# Reading a nanobody interface on a leucine-rich repeat protein

The starting design is a nanobody that lays its CDR2 and CDR3 loops across the strands and adjoining loops of a leucine-rich repeat family protein from Kurthia. Every structure and binding outcome here is predicted, not measured.

Target: MFSNAEGQMTCVDLSEQQLTCFPNELFLQTELEELNLSHNQIEEMPAEVGLLQNLSGALHVEYNQMKELPSTIGNLHKLKSLNISHNQFVQIPEEIGMLIQLTHLSIDHNQIMTIPRSFYTLVHLKEFYAGYNQIAEIQDFTPSFSSLEVLDLQANQLKRFPGKMFKCQALKVLNMRGNQVTEVPSELLQLTNLQELDLRDNPIEDVPPWLDILVERGCNVQI

Starting nanobody: QVQLVESGGGLVQPGGSLRLSCAASGFRFSDYAMTWVRQAPGKGPEWIATITVYAIEYYDDSTKGRFTISRDNAKNTLYLQMTSLKPEDTALYYCAKGDPHFFVRSREMFKYRGPGTQVTVSS

This is the structural model for those sequences.
């Protein structure tokens, strides 16, 4: 644990402590900047998490048994990194869009079926990991995703590429492995920074010859 | 039984260069983000740089432009190329194993790290 100049704890690591509940005493420590509760047996994230408004680094709750994010998660307006992977979440609240400072979001290995519309207000997002869920559709992207470099949607139920994701000009990595995609849109050629494209384990009927253009640019294409 | 072994440290003059290496074993190296951390005498650990599983590089502002992180997944090895070294870069340098998809900059959250290699910059 580390403290600021006033002796307040700013970083707390309670990972691998066999916790079954979110520790309530943490809500008195409103100067926390980072919190790690990963690899425990916690079943609920209480609404009081919204009191921790100085979280400006990471909130780690991966590898727990959580089923629901409280809407007060949106009060964490300074948060840059959120990891909720390897839980039992079914949905993500619209308030996720209030976390406008996020650069990294991991929601993989849950039971999530939809991405909320407000997600597309996360203009600073650089890496998004949403693999191993039950996502069947993703809404059209907007140009506000200008910072996105990594999009990992592997092992979902997507039947097509996310609409207009080609406007995400910073994109370097697109992982669509293990979905239900049948066609690869030529608009992928507009992603001139793309370095990795993983299309393995999809029912693609005809491999388009223009994929060779991506390979010629140095993109590692796996199909 | 994660094992990380750093090497390549030493005594160097200001303005000099060093390349640090970190040999990794006991886990599937390619599945994890990897990080360099340093600790000067009497100070807490300081995050320097992280490289993700997709080789995206992140740097602390104090070393950005002077240090380059890289990885060789075939050799299970992490590297730090340091240039334009300054006396304030004198520290014990550690590599640390991160999360599979997520990078953490908190210095107190680097549980899996090696014993370190000493870098000393002095005239």

Numbering runs sequentially along each chain, without an antibody scheme. In CDR2, Y54 and Y58 hydrogen-bond to acidic target residues. In CDR3, H101 rests on target Y129, F102 and F103 lie near target H104, and K111 reaches target S15 and E16. Each step edits the parent, the best nanobody so far.

## 1. D99N

What happens when CDR3's D99 becomes a neutral asparagine?

Computed binding goes down. D99 sits near target E62, so removing its charge might have eased repulsion, yet the variant cannot be placed confidently. The contacts do not explain this result.

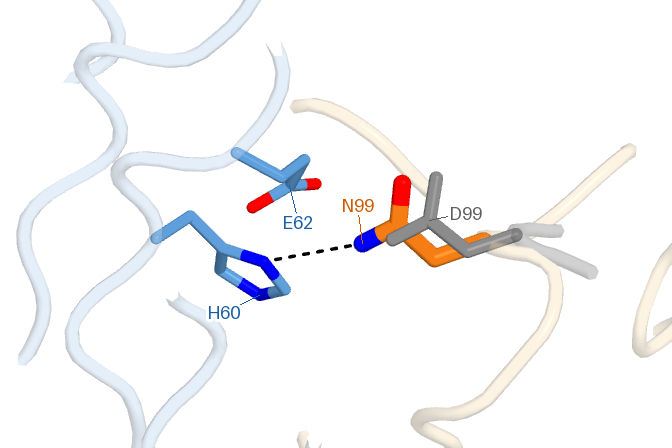
D99N near target H60 and E62, with the old side chain gray, the new one orange and target residues blue. Only one of the repeated predictions is pictured each time, with dashes for its possible hydrogen bonds; a bond that most other predictions lack is treated as absent in the text.

## 2. Y54F

How does CDR2 fare with phenylalanine in place of Y54?

The edit lowers computed binding. Y54 lies against target Y129, V150 and V173 and hydrogen-bonds to target D152 and N175. Phenylalanine keeps the ring but yields no reliable pose, suggesting that the hydroxyl helps anchor the loop.

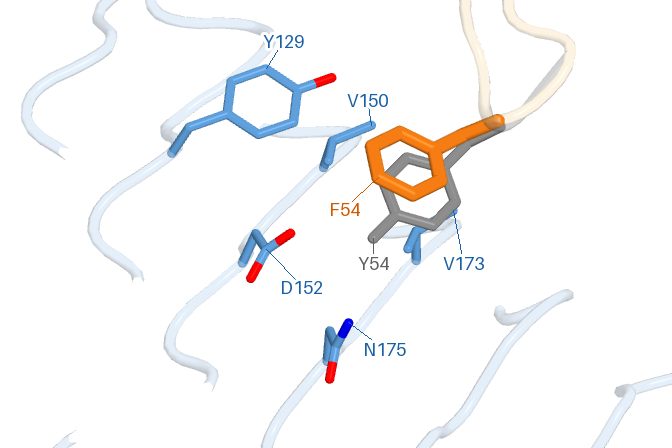
Y54F laid onto the parent's pose, among target Y129, V150, D152, V173 and N175.

## 3. Y54K

What about lysine at the same position?

Again computed binding goes down, and the docking is uncertain. Lysine could in principle pair with target D152, but a flexible charged chain probably cannot replace tyrosine's combined packing and hydrogen bonding.

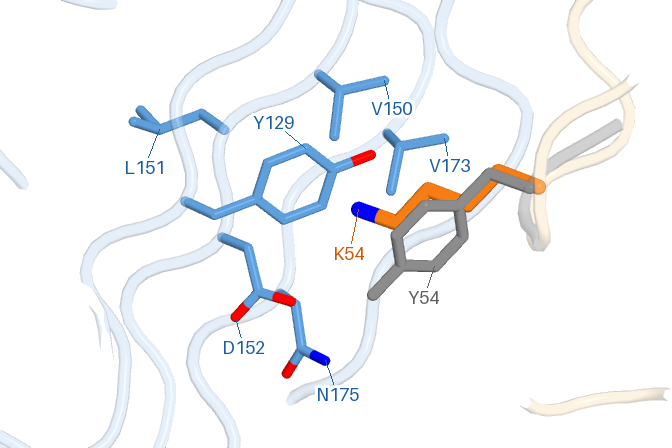
Y54K laid onto the parent's pose, near target Y129, D152 and N175.

## 4. K111G

What follows when CDR3's K111 becomes glycine?

Computed binding falls. Glycine removes the side chain that hydrogen-bonds to target S15 and forms a salt bridge with target E16, and it may also loosen the loop. No dependable complex emerges.

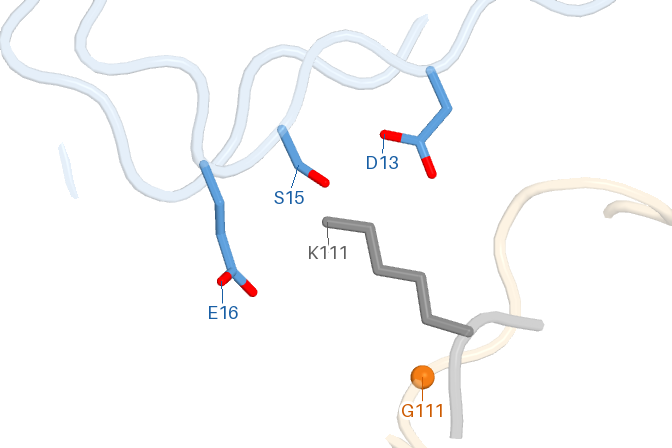
K111G beside target D13, S15 and E16.

## 5. H101P

How does proline do in place of H101 in CDR3?

It takes computed binding down. Histidine rests against target Y129, while the variant has no settled placement. Proline removes the aromatic ring and restricts the backbone, and either could be responsible.

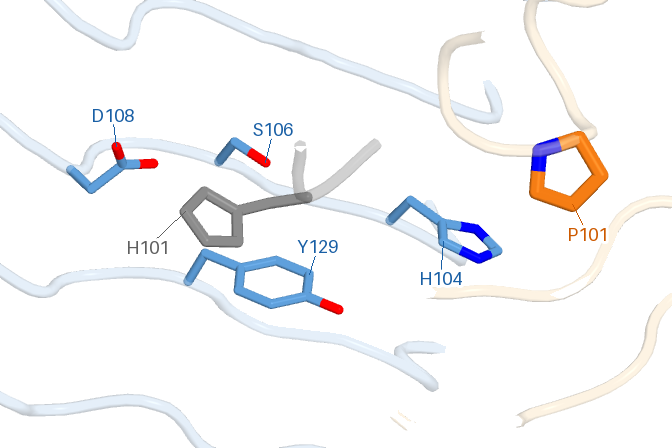
H101P laid onto the parent's pose, near target D108 and Y129.

## 6. H101R

And if H101 becomes arginine?

Computed binding drops, with no trustworthy pose to inspect. Although target D108 offers a negative charge nearby, the longer side chain may fit less well against target Y129.

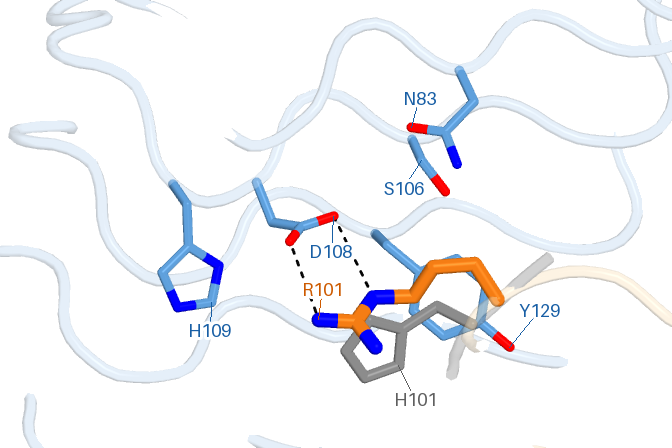
H101R with target S106, D108 and Y129.

## 7. E108L

What does swapping CDR3's E108 for leucine do?

Computed binding goes up, and this variant becomes the parent. Glutamate touched target F2, whereas leucine settles against target C11, V12, E34 and L35. A nonpolar side chain plausibly suits this patch and avoids placing another acid near target E34.

Its neighbours adjust too. Binder R107 gains contact with target C11 and a salt bridge to target E33, and binder F103 gains a backbone hydrogen bond to target H104. Binder V104 and S106 let go of target H60 and E34, respectively.

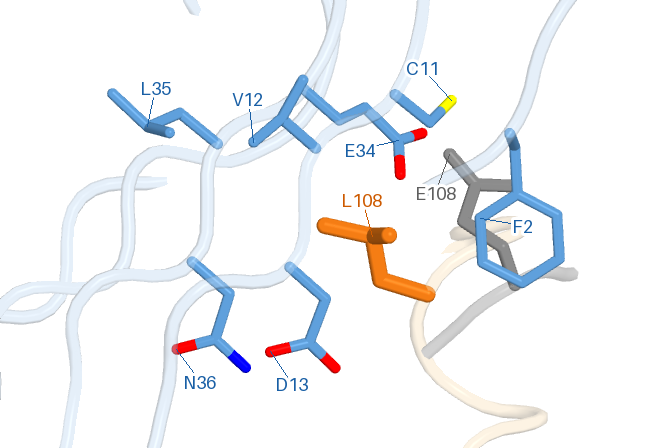
E108L among target F2, C11, V12, E34 and L35.

## 8. F103W

With L108 in place, what if CDR3's F103 becomes tryptophan?

Computed binding stays about level, so the parent keeps F103. The position trades its backbone hydrogen bond to target H104 for a hydrogen bond to target E127, while binder R107 adds a salt bridge to target E34. These changes apparently balance out.

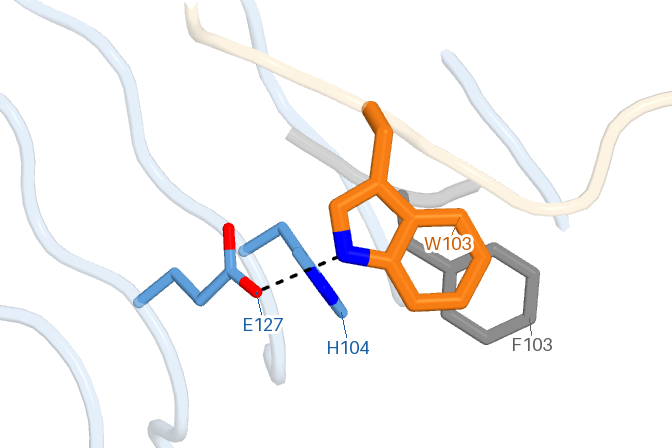
F103W with target H104 and E127.

## 9. H101V

How does valine compare with H101?

Computed binding goes down. In this parent, histidine touches target D108 and Y129, hydrogen-bonding to the first and, through its backbone, to the second. Valine's short, nonpolar side chain cannot hydrogen-bond, and the variant's position is unresolved.

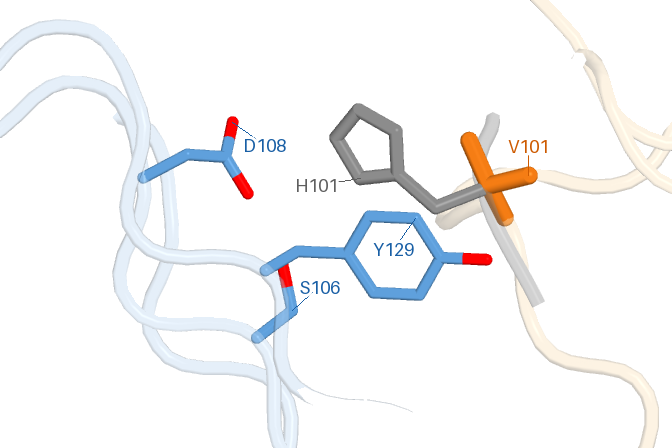
H101V near target S106, D108 and Y129.

## 10. H101R

What does H101R do in the parent carrying L108?

Here too computed binding declines. Arginine forms a salt bridge with target D108 and touches target S106 and Y129. However, binder F102 loses target N83, and binder F103 loses its backbone bond to target H104. The charge pair may not repay the disturbance next door.

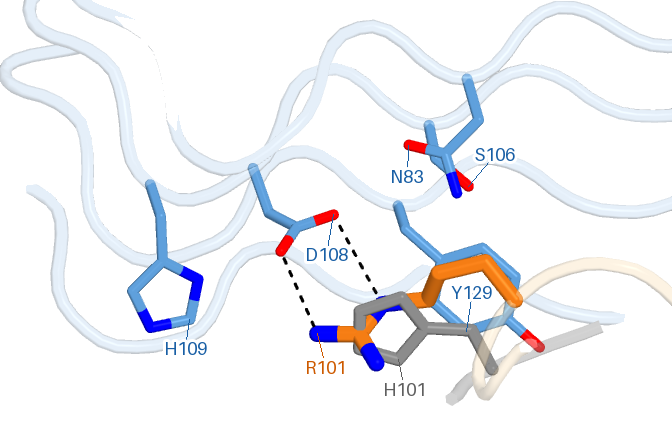
H101R among target N83, S106, D108 and Y129.

## 11. K111H

What happens with histidine in place of K111?

Computed binding goes down. Lysine here hydrogen-bonds to both the backbone and side chain of target S15. Histidine, shorter and mostly neutral, probably cannot reproduce that arrangement, and no clear binding mode is predicted.

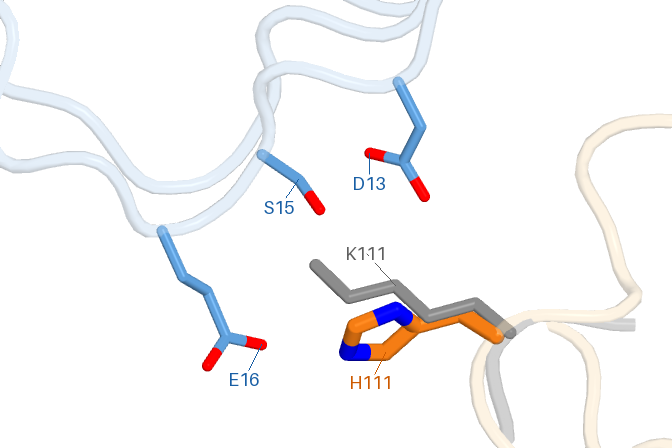
K111H beside target D13, S15 and E16.

## 12. Y58F

What comes of changing CDR2's Y58 to phenylalanine?

Computed binding goes down sharply. The edit removes only the hydroxyl, which hydrogen-bonds to target E127, yet the nanobody no longer docks convincingly. That bond appears to be a major anchor.

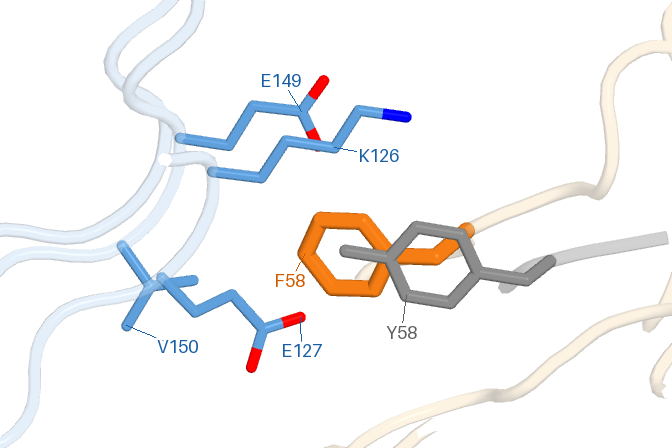
Y58F near target K126, E127, E149 and V150.

## 13. H101G

How does the design respond when H101 becomes glycine?

Its computed binding falls, and its placement is doubtful. No side chain remains to meet target D108 or Y129, and extra backbone freedom may add to the cost.

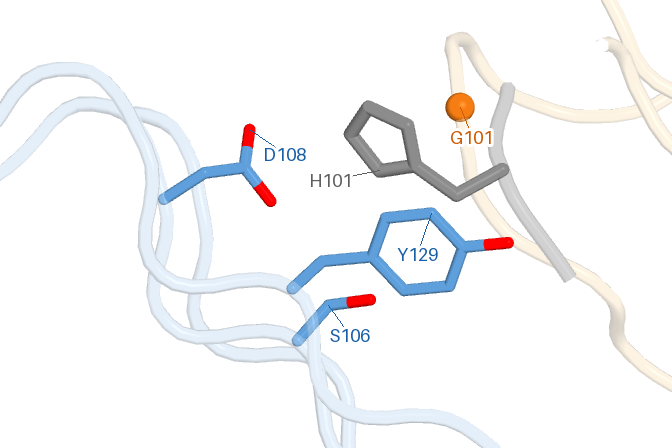
H101G with target S106, D108 and Y129.

## 14. H101W

What about a larger ring, tryptophan, at 101?

This also sends computed binding down, without a credible pose. Tryptophan is aromatic and can donate a hydrogen bond, but it may be too bulky for histidine's place beside target D108 and Y129.

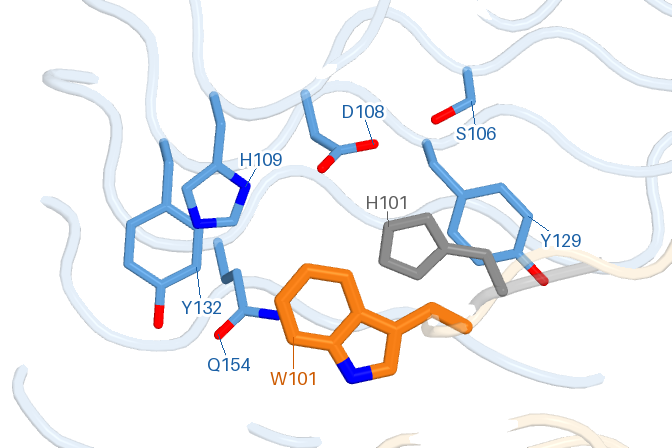
H101W among target D108, Y129, Y132 and Q154.

## 15. V104P

What does proline do in place of CDR3's V104?

Computed binding goes up, and V104P joins E108L in the parent. Valine touched target S81, while proline lies against target H104. Proline restricts the backbone and may hold the loop in a suitable shape.

Elsewhere, binder Y54 gains packing with target Y129, binder Y58 hydrogen-bonds to target H104, and binder F103 meets target H60. The backbone bonds from binder H101 and F103 disappear, as does binder F102's contact with target N83, so the benefit probably reflects a broader resettling.

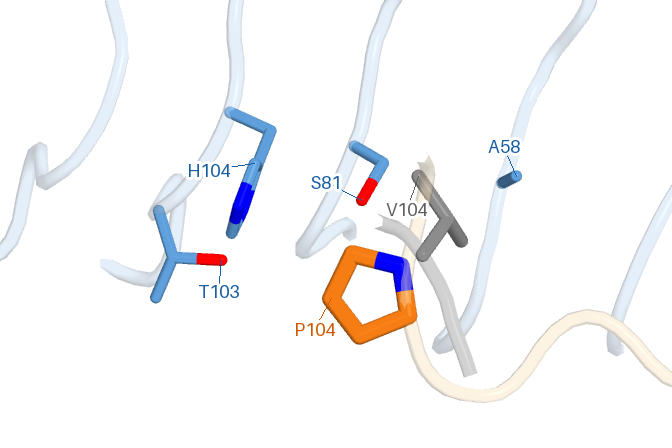
V104P near target A58, S81, T103 and H104.

## 16. H101Y

In this parent, how does tyrosine fare at 101?

Computed binding goes down. Tyrosine keeps contact with target Y129 and adds a backbone bond to it, but lacks histidine's hydrogen bond to target D108. Binder F103 also leaves target H60, S81 and L82, with binder F102 taking over only part of that surface. The larger ring may be displacing the loop.

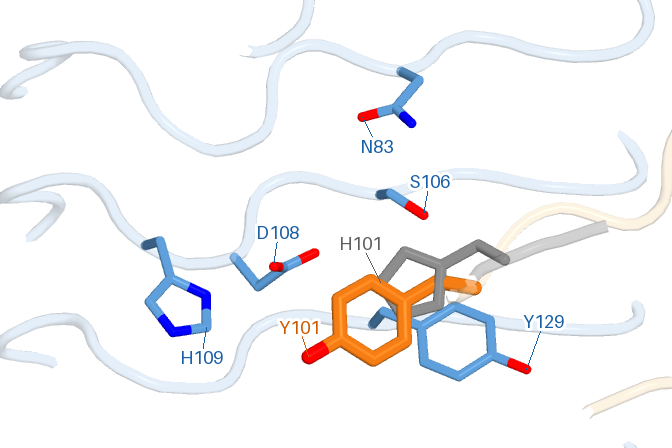
H101Y with target N83, S106, D108 and Y129.

## 17. F103W

What does F103W do with P104 beside it?

Computed binding goes up by a large margin, and the edit is kept. Phenylalanine lay against target H60, S81, L82, N83, H104 and S106. Tryptophan spreads over target E34, G57, A58, K80, S81 and H104, with a backbone hydrogen bond to target H60. The small target residues G57 and A58 plausibly leave room for its broad ring.

Meanwhile, binder D99 gains a hydrogen bond to target H39, and binder H101 loses its bond to target D108. The parent differs from that of step 8 only by V104P, so tryptophan's predicted benefit depends on the neighbouring proline.

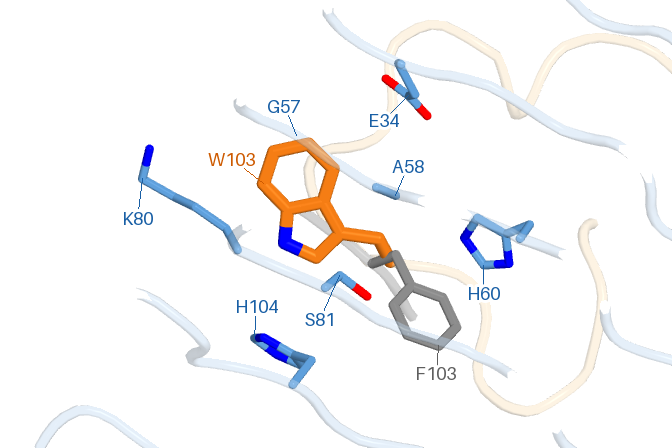
F103W among target E34, G57, A58, H60, K80, S81 and H104.

## What does this target want from a binder?

The best design of the series carries F103W+V104P+E108L, with a confidently modelled interface and computed binding far above the start.

Final nanobody: QVQLVESGGGLVQPGGSLRLSCAASGFRFSDYAMTWVRQAPGKGPEWIATITVYAIEYYDDSTKGRFTISRDNAKNTLYLQMTSLKPEDTALYYCAKGDPHFWPRSRLMFKYRGPGTQVTVSS

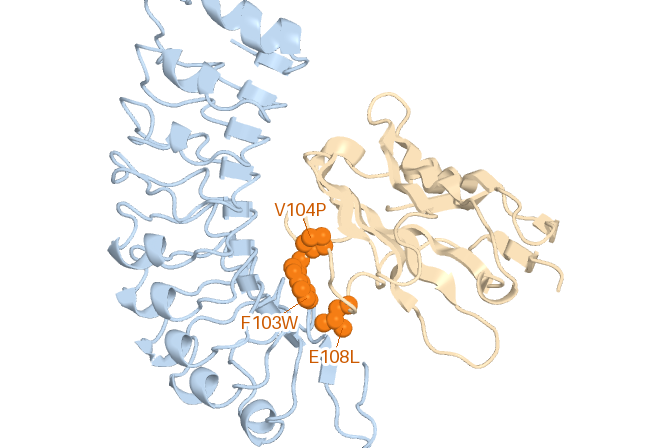
The whole final complex, with the target pale blue, the binder pale orange and side chains that differ from the start as orange spheres.

In CDR2, the predictions favor tyrosines at 54 and 58. Their hydroxyls reach target D152 and N175, and target E127 and H104, respectively. Phenylalanine lowers computed binding at either position, especially 58.

In CDR3, they favor tryptophan at 103 together with proline at 104, covering the surface around target A58, S81 and H104. Leucine is preferred to glutamate at 108, against target C11 and V12, with binder R107 pairing with target E33. Lysine at 111, reaching target S15, outranks both glycine and histidine.

Binder H101 outranks proline, arginine, valine, glycine, tryptophan and tyrosine. Its bond to target D108 comes and goes, so the fit of a compact polar ring against target Y129 is the likelier reason. The predictions also discourage choosing by charge alone: neutralizing binder D99, or placing a positive side chain near a target acid at binder position 54 or 101, takes computed binding down.